Changes to a minibinder against a phage head-tail adaptor

The starting design was a 64-residue minibinder that laid two helices against its target, a phage head-tail adaptor (modular protein) from Hyphomicrobiales.

Starting design: DPDIYNEVFDMYMDMIQSYKDGGIPEVPFFDKKGKPIKLKIKEAFKWFDKNLKWLVELYLKSKQ

Target: MCKCGADFASSANTRIAVQSFVATDDDAGGREETWQDAFSAWAVVEPMAGREIYVNAQLQSRVDARITIRYRADLSDTTQAAKNRVKVGTRTYNITAVRNLSGDMKTEGTEFQQLFCVEGEPS

Structure prediction before any mutation:
Amino acid sequence: MCKCGADFASSANTRIAVQSFVATDDDAGGREETWQDAFSAWAVVEPMAGREIYVNAQLQSRVDARITIRYRADLSDTTQAAKNRVKVGTRTYNITAVRNLSGDMKTEGTEFQQLFCVEGEPS
Amino acid sequence: DPDIYNEVFDMYMDMIQSYKDGGIPEVPFFDKKGKPIKLKIKEAFKWFDKNLKWLVELYLKSKQ
């Protein structure tokens, strides 16, 4: 149901929170791993029922949700985006791929982003 | 600059969504000539989508 471009604002009815993974070593040889809030955004959240989808000519073998937001440079690369997770209410989504899209502003893939996600455990 | 577009997008989205969630049927805006207008929720989203670039330009002027 997402119509990127002219109808995005009316479709982006879900507030999401994006968290970044942070790992630090402590002096005892342990590793402290935390998820820290990075940003929140209005998004379109589309359930994908675990289907297989090609993203950037690569097969994503399971996609539970496609989450569309306005473009962000820090999420524009799949490797960097995959260091983030998305919280939607009580659900947690791990980002496995990103597709950058042009919209009506005729940008070269810098107006919207589709985040292809696999649902994980809460917390 | 995508960061500025995101900031303006969030600001107006927060406003329109809060009116919608509060059951308020119309959202106030100003047109390009400074005239106050009120738009029903669906029209407000459409107007906002069409005018996002101008609203970003207005925001940038306010920062000078």

On the binder's first helix, P2 and N6 met target Y71, Y5 rested against target M105, and F9 sat among target F8, A9 and R70. Further along, binder M13, D14 and Q17 gathered around target W42, with D14 also forming a salt bridge to target R15. From the second helix, F45, F48 and D49 converged on A9, in a short helical stretch of the target. All structures and shifts in binding described here were computed, and none was measured. Each candidate was compared with the reference, meaning the best design up to that point.

1. D49->P/L52->Q altered the second helix, where D49 had contacted target A6 and hydrogen-bonded to the backbone of target A9, and L52 had only grazed target R70. The result was a large predicted loss, and the starting design remained the reference. The candidate could not be placed reliably on the target. Proline cannot reproduce the aspartate's hydrogen bond and tends to disrupt helices, which made it the likelier cause, though the changes were not separated.

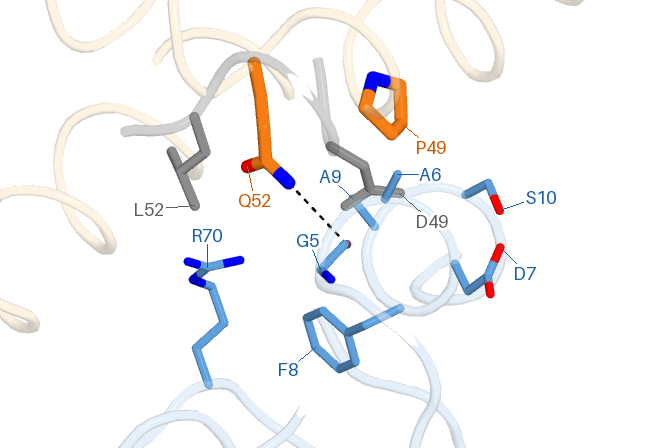
D49->P/L52->Q beside target G5 through S10 and R70, with old side chains in gray, new ones in orange and target residues in blue. Each close-up shows one of several predicted models, with close polar atoms joined by dashes; some don't hold up in repeat predictions, and the text doesn't count them.

2. In P2->H/Q17->M/F45->K, the outgoing residues had touched target Y71, W42 and the A9–S10 pair, respectively. Predicted binding was essentially unchanged, and the candidate was not kept. All three replacements retained those partners, while H2 added a hydrogen bond to the backbone of target T110, and K45 bonded to target N13 and the A9 backbone. The new polar contacts may only have repaid the cost of shedding water.

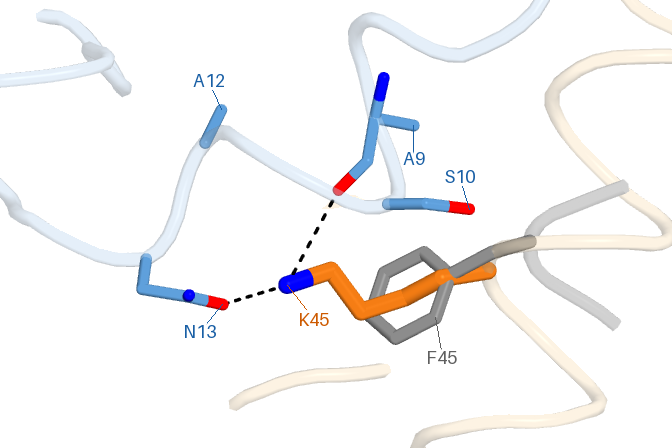
F45->K with target A9, S10, A12 and N13.

3. F9->T/K46->Y/D49->F replaced the ring lying against target F8, A9 and R70, a lysine that brushed target D7, and the aspartate bonded to the target's A9 backbone. This was computed to be strongly unfavorable. No dependable binding arrangement emerged, plausibly because a hydrophobic contact on one helix and a polar anchor on the other disappeared together.

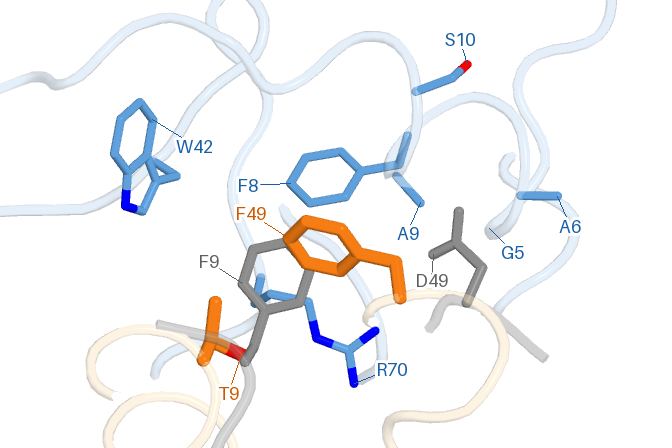
D49->F/F9->T among target residues including A6, F8, A9, W42 and R70.

4. D1->S/Q17->M changed the binder's first residue, which had no lasting partner on the target, and the glutamine lying against target W42. It gave a predicted gain and became the reference. S1 stayed free of the target, M17 took over the contact with target W42, and binder M13 lost touch with target A12. Methionine may suit an indole surface better than glutamine does, but the same change had been part of the neutral candidate 2, so its share of the gain was uncertain.

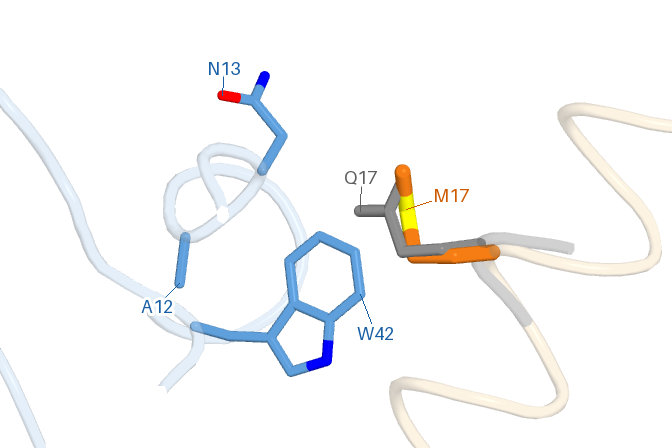
Q17->M beside target A12, N13 and W42.

5. Next came Y5->E/K50->R. In the reference, Y5 now leaned on target R70, while K50 made no consistent contact. The pair was computed to be favorable and was carried forward. E5 formed a salt bridge with target R70, and binder N6 gained a hydrogen bond to the same arginine. This pairing probably outweighed the cost of bringing E5 near the negatively charged target E111, although a contribution from R50 could not be excluded.

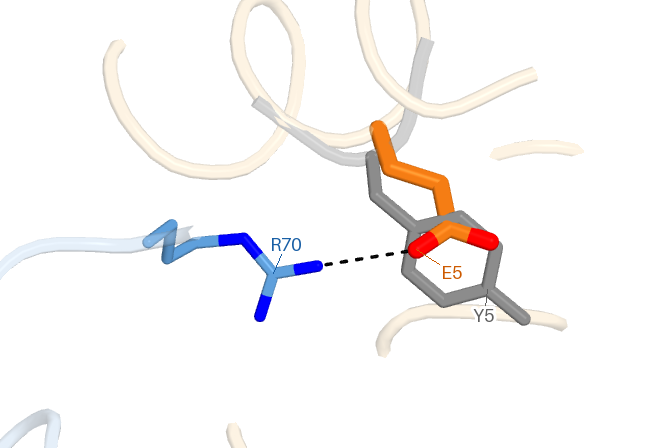
Y5->E next to target R70.

6. M17->G/F48->H/D49->G involved both helices. M17 had touched target N13 and W42, F48 had rested on target A9, and D49 had hydrogen-bonded to the backbone of target F8 and A9. A large predicted loss followed, with no trustworthy placement of the binder. The glycines removed interacting side chains and probably loosened both helices, leaving the histidine's own effect unknown.

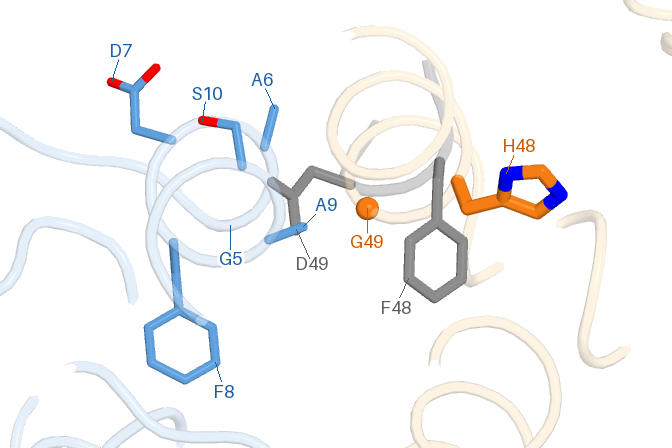
D49->G/F48->H alongside target G5 through S10.

7. F45->G/L52->E removed the ring covering target A9 and S10 and put a charge where leucine had skimmed target R70. It was computed to be unfavorable. E52 did form a salt bridge with target R70, but G45 hardly reached the target, and both the hydrogen bond from binder N6 to target R70 and a salt bridge from binder D10 to target R15 disappeared. The added ion pair apparently could not make up for what was surrendered.

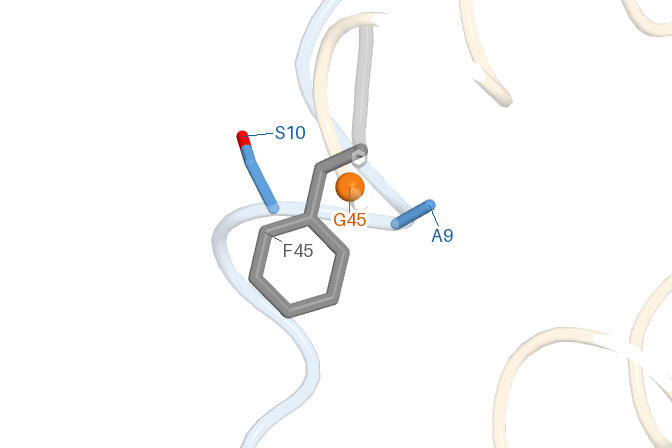
F45->G opposite target A9 and S10.

8. Before M13->Q/G22->K/F48->L, M13 had lain against target A9, A12 and W42, F48 had touched target A9, and G22 had been clear of the interface. The combination produced a predicted gain, and all three changes entered the reference. Q13 stayed against target A9 and W42 while hydrogen-bonding to the backbone of A9 and A12. L48 made only glancing contact, and K22 found no regular partner. The likeliest explanation was that glutamine filled similar space to methionine while satisfying backbone polar groups, though it was never tested alone.

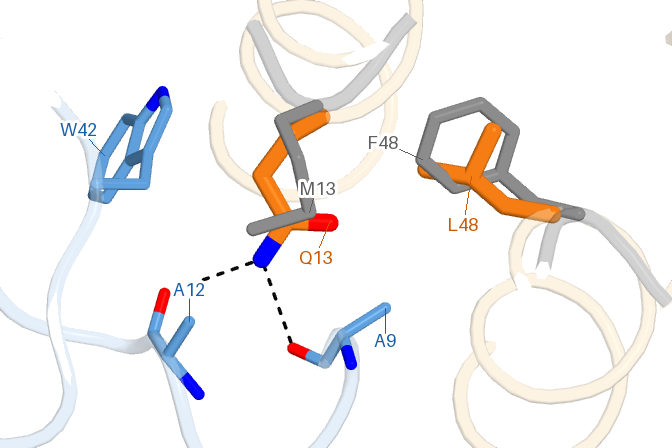
M13->Q/F48->L with target A9, A12 and W42.

9. N6->F/F9->D exchanged the asparagine bonded to target R70 and the Y71 backbone, together with the ring contacting target F8, A9 and R70. The predicted loss was large. F6 spread across target F39, A41, R70 and R72, and D9 formed a salt bridge with R70, but binder E5 lost its own bridge to that arginine. One ion pair seemed merely to have displaced another, at the expense of hydrogen bonds and the hydrophobic contact with target F8 and A9.

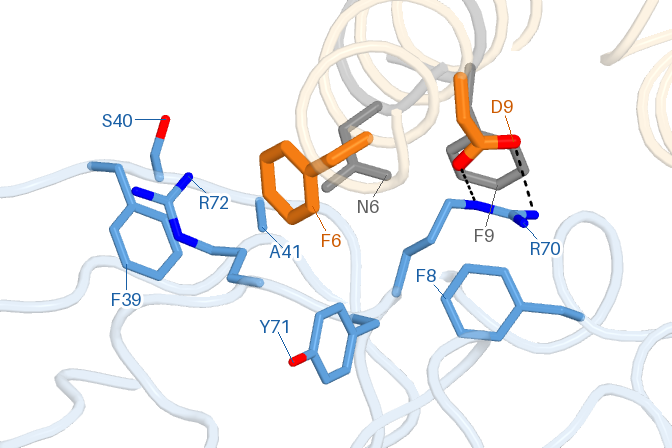
N6->F/F9->D amid target F8, F39 through A41 and R70 through R72.

10. N6->S/D14->W/D49->N changed residues that had hydrogen-bonded to the target at R70 and Y71, at W42, and along the F8–A9 backbone, respectively. The candidate was computed to be strongly unfavorable. S6 scarcely reached the target, W14 lay against target R15 and W42 without the former hydrogen bond, and N49 shifted its bonding to the backbone of target G5 and A6. That shift suggested a neutral amide was a poor substitute for the carboxylate, but any of the three changes could have contributed.

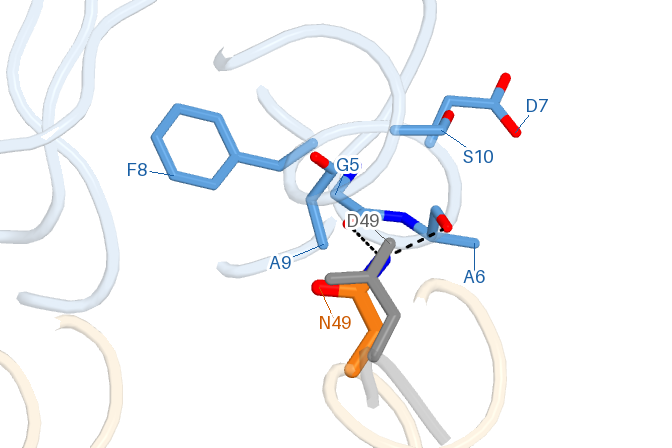
D49->N beside the target segment from G5 to S10.

11. N6->Q/F9->M lengthened the amide bonded to target R70 and Y71 and put a flexible chain in place of the ring against target F8, A9 and R70. It brought a large predicted loss, and the complex could not be modelled with confidence. Since each change preserved broad chemical character, exact reach or shape probably mattered at one or both positions.

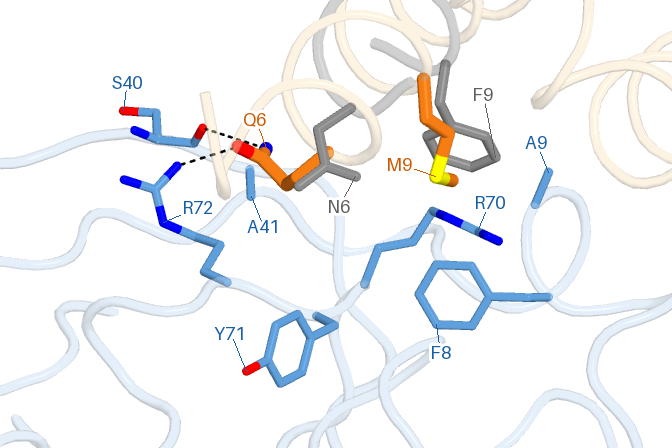
N6->Q/F9->M near target F8, A9, S40, A41 and R70 through R72.

12. In S1->Q/F9->N, the serine had no regular target partner, whereas the phenylalanine had nestled against target F8, A9 and R70. The pair was computed to be highly unfavorable, and no convincing bound arrangement was found. With position 1 outside the interface, the exchange of a large hydrophobic ring for a small amide was the probable cause.

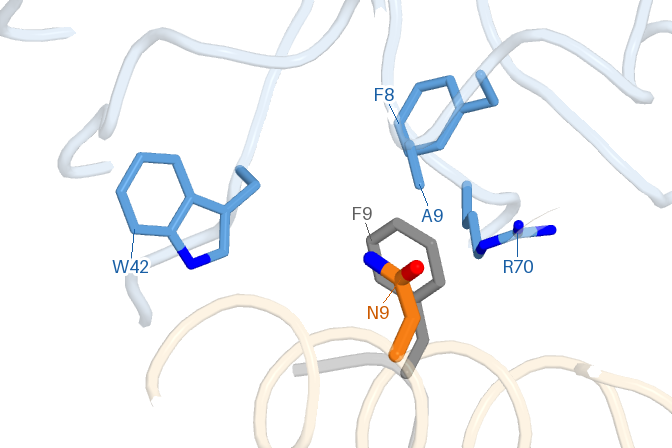
F9->N with target F8, A9, W42 and R70.

13. D10->L/D14->W made two first-helix aspartates hydrophobic. D10 had formed a salt bridge with target R15, and D14 a hydrogen bond with target W42. A large predicted loss resulted, and the binder's position became uncertain. The likely problem was that both acidic partners for this patch were gone, perhaps compounded by the tryptophan's bulk.

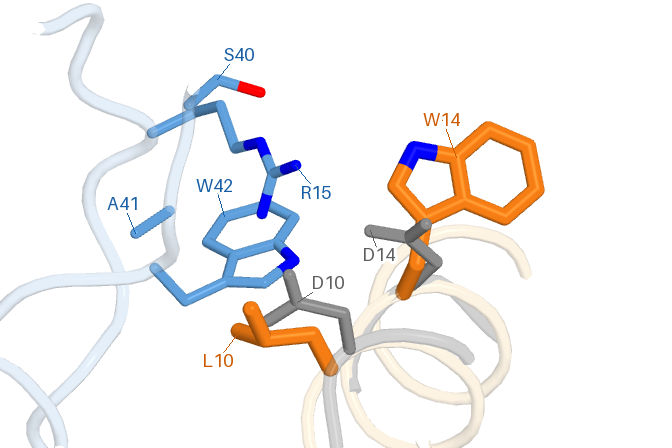
D10->L/D14->W laid onto the reference's pose, with target R15, S40, A41 and W42.

14. Q13->G/L52->M removed the side chain that bonded to the backbone of target A9 and A12 and touched W42, and replaced a leucine at the fringe of target R70. This was computed to be strongly unfavorable. There was no reliable complex to inspect, but glycine could supply neither the glutamine's side-chain contacts nor its support for the helix, making it the more plausible cause.

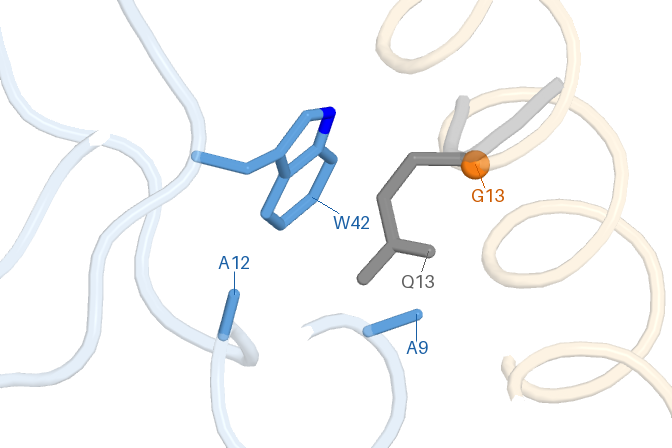
Q13->G superimposed on the reference's pose, beside target A9, A12 and W42.

15. N6->A/D10->L replaced the asparagine bonded to target R70 and Y71 and the aspartate paired with target R15. The outcome was computed to be about neutral, so the reference stood. Binder A6 touched target R72, and L10 settled against target S40 and A41. Meanwhile binder D14 took up the salt bridge to target R15, E7 paired with target R72, and D3 bonded to the backbone of target A73. These contacts probably compensated, and D14's ability to step in could explain why leucine at position 10 was tolerated here, unlike in candidate 13.

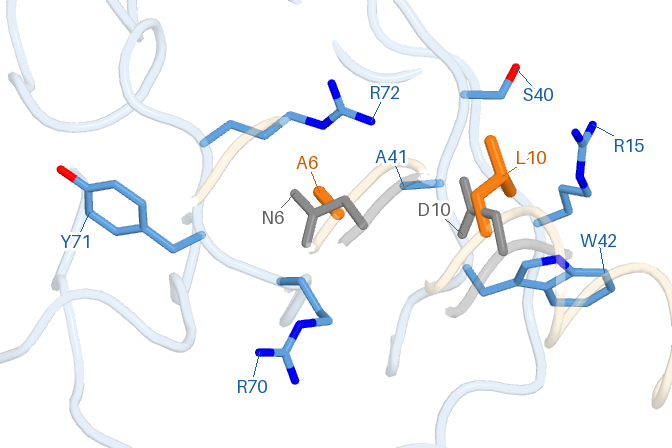
D10->L/N6->A with target R15, S40 through W42 and R70 through R72.

16. F29->M/W47->Y changed one residue in the binder's first strand and one in its second helix, neither in sustained contact with the target. It yielded a predicted gain and became the reference. The new residues did not engage the target either, so the contacts offered no explanation. An effect on the binder's own fold was possible.

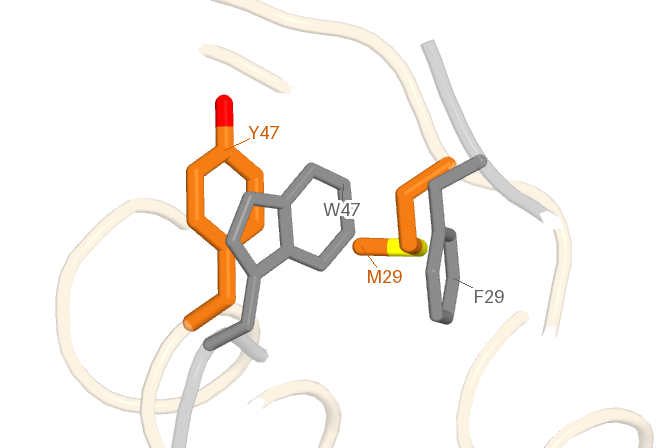
F29->M/W47->Y, with no target residue near enough to be drawn.

17. F9->M/D14->F replaced the ring against target F8, A9 and R70 and the aspartate bonded to target W42. The predicted loss was large. M9 kept the same neighbors, F14 lay against target R15 and W42 without a hydrogen bond, and binder M17 lost contact with target N13. Methionine may have filled the ring's space less well, and phenylalanine could not supply the aspartate's polar interaction, but their effects were not separable.

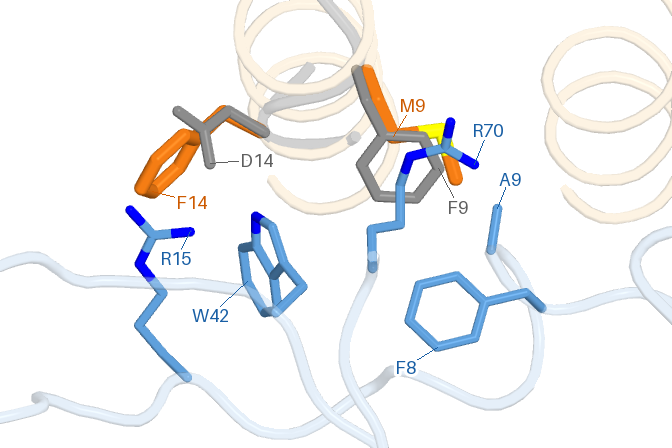
F9->M/D14->F among target F8, A9, R15, W42 and R70.

18. Q13->F/D49->F put aromatic rings at two positions that had hydrogen-bonded to the target backbone, Q13 at A9 and A12, and D49 at D7, F8 and A9. It was computed to be strongly unfavorable, and the binder found no well-defined seat. Phenylalanine side chains cannot make those bonds and were probably too bulky so close to the target's main chain.

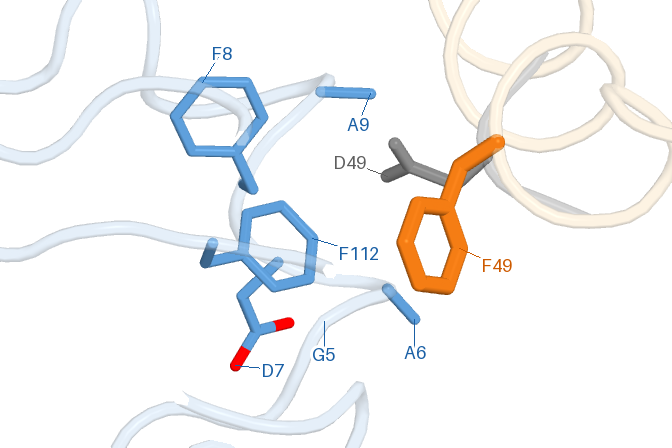
D49->F near target G5 through A9 and F112.

The best design was candidate 16, a large predicted gain over the start, with a confidently modelled interface. It carried D1->S/Y5->E/M13->Q/Q17->M/G22->K/F29->M/W47->Y/F48->L/K50->R.

Final design: SPDIENEVFDMYQDMIMSYKDKGIPEVPMFDKKGKPIKLKIKEAFKYLDRNLKWLVELYLKSKQ

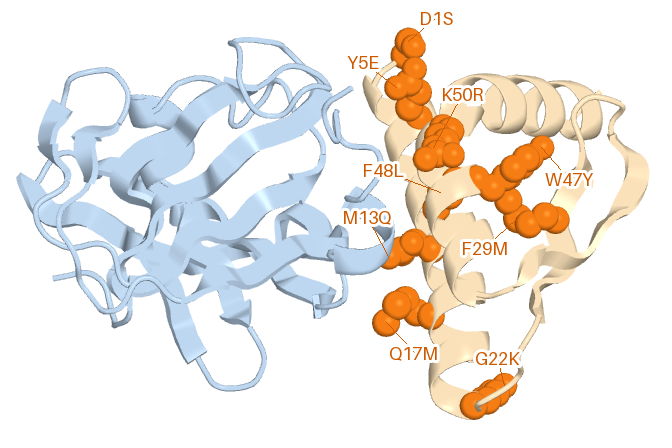
The whole final complex, with the target in pale blue, the binder in pale orange and side chains that differ from the start as orange spheres.

Overall, the predictions favored a binder that surrounded target A9 with both hydrophobic contact and hydrogen bonds to the backbone. That meant phenylalanine at binder position 9, against target F8, A9 and R70, aspartate at 49 for the backbone of target D7 through A9, and glutamine at 13 for the backbone of target A9 and A12. Every candidate that replaced binder F9 or D49 suffered a large predicted loss, although always alongside other changes. Position 45 appeared to need a side chain long enough to cover target A9 and S10, either phenylalanine or lysine.

Around this center, the predictions favored acids facing the target's arginines, with binder E5 at R70 and D10 or D14 at R15. Target W42 was best served by a hydrogen bond from binder D14 and nonpolar contact from M17. Binder N6 and D10 could be replaced when neighboring acids made new contacts. The models argued against glycine or proline at helical contact positions, aromatic rings at 13, 14 or 49, and extra salt bridges to target R70 bought at the cost of hydrophobic contact around target A9.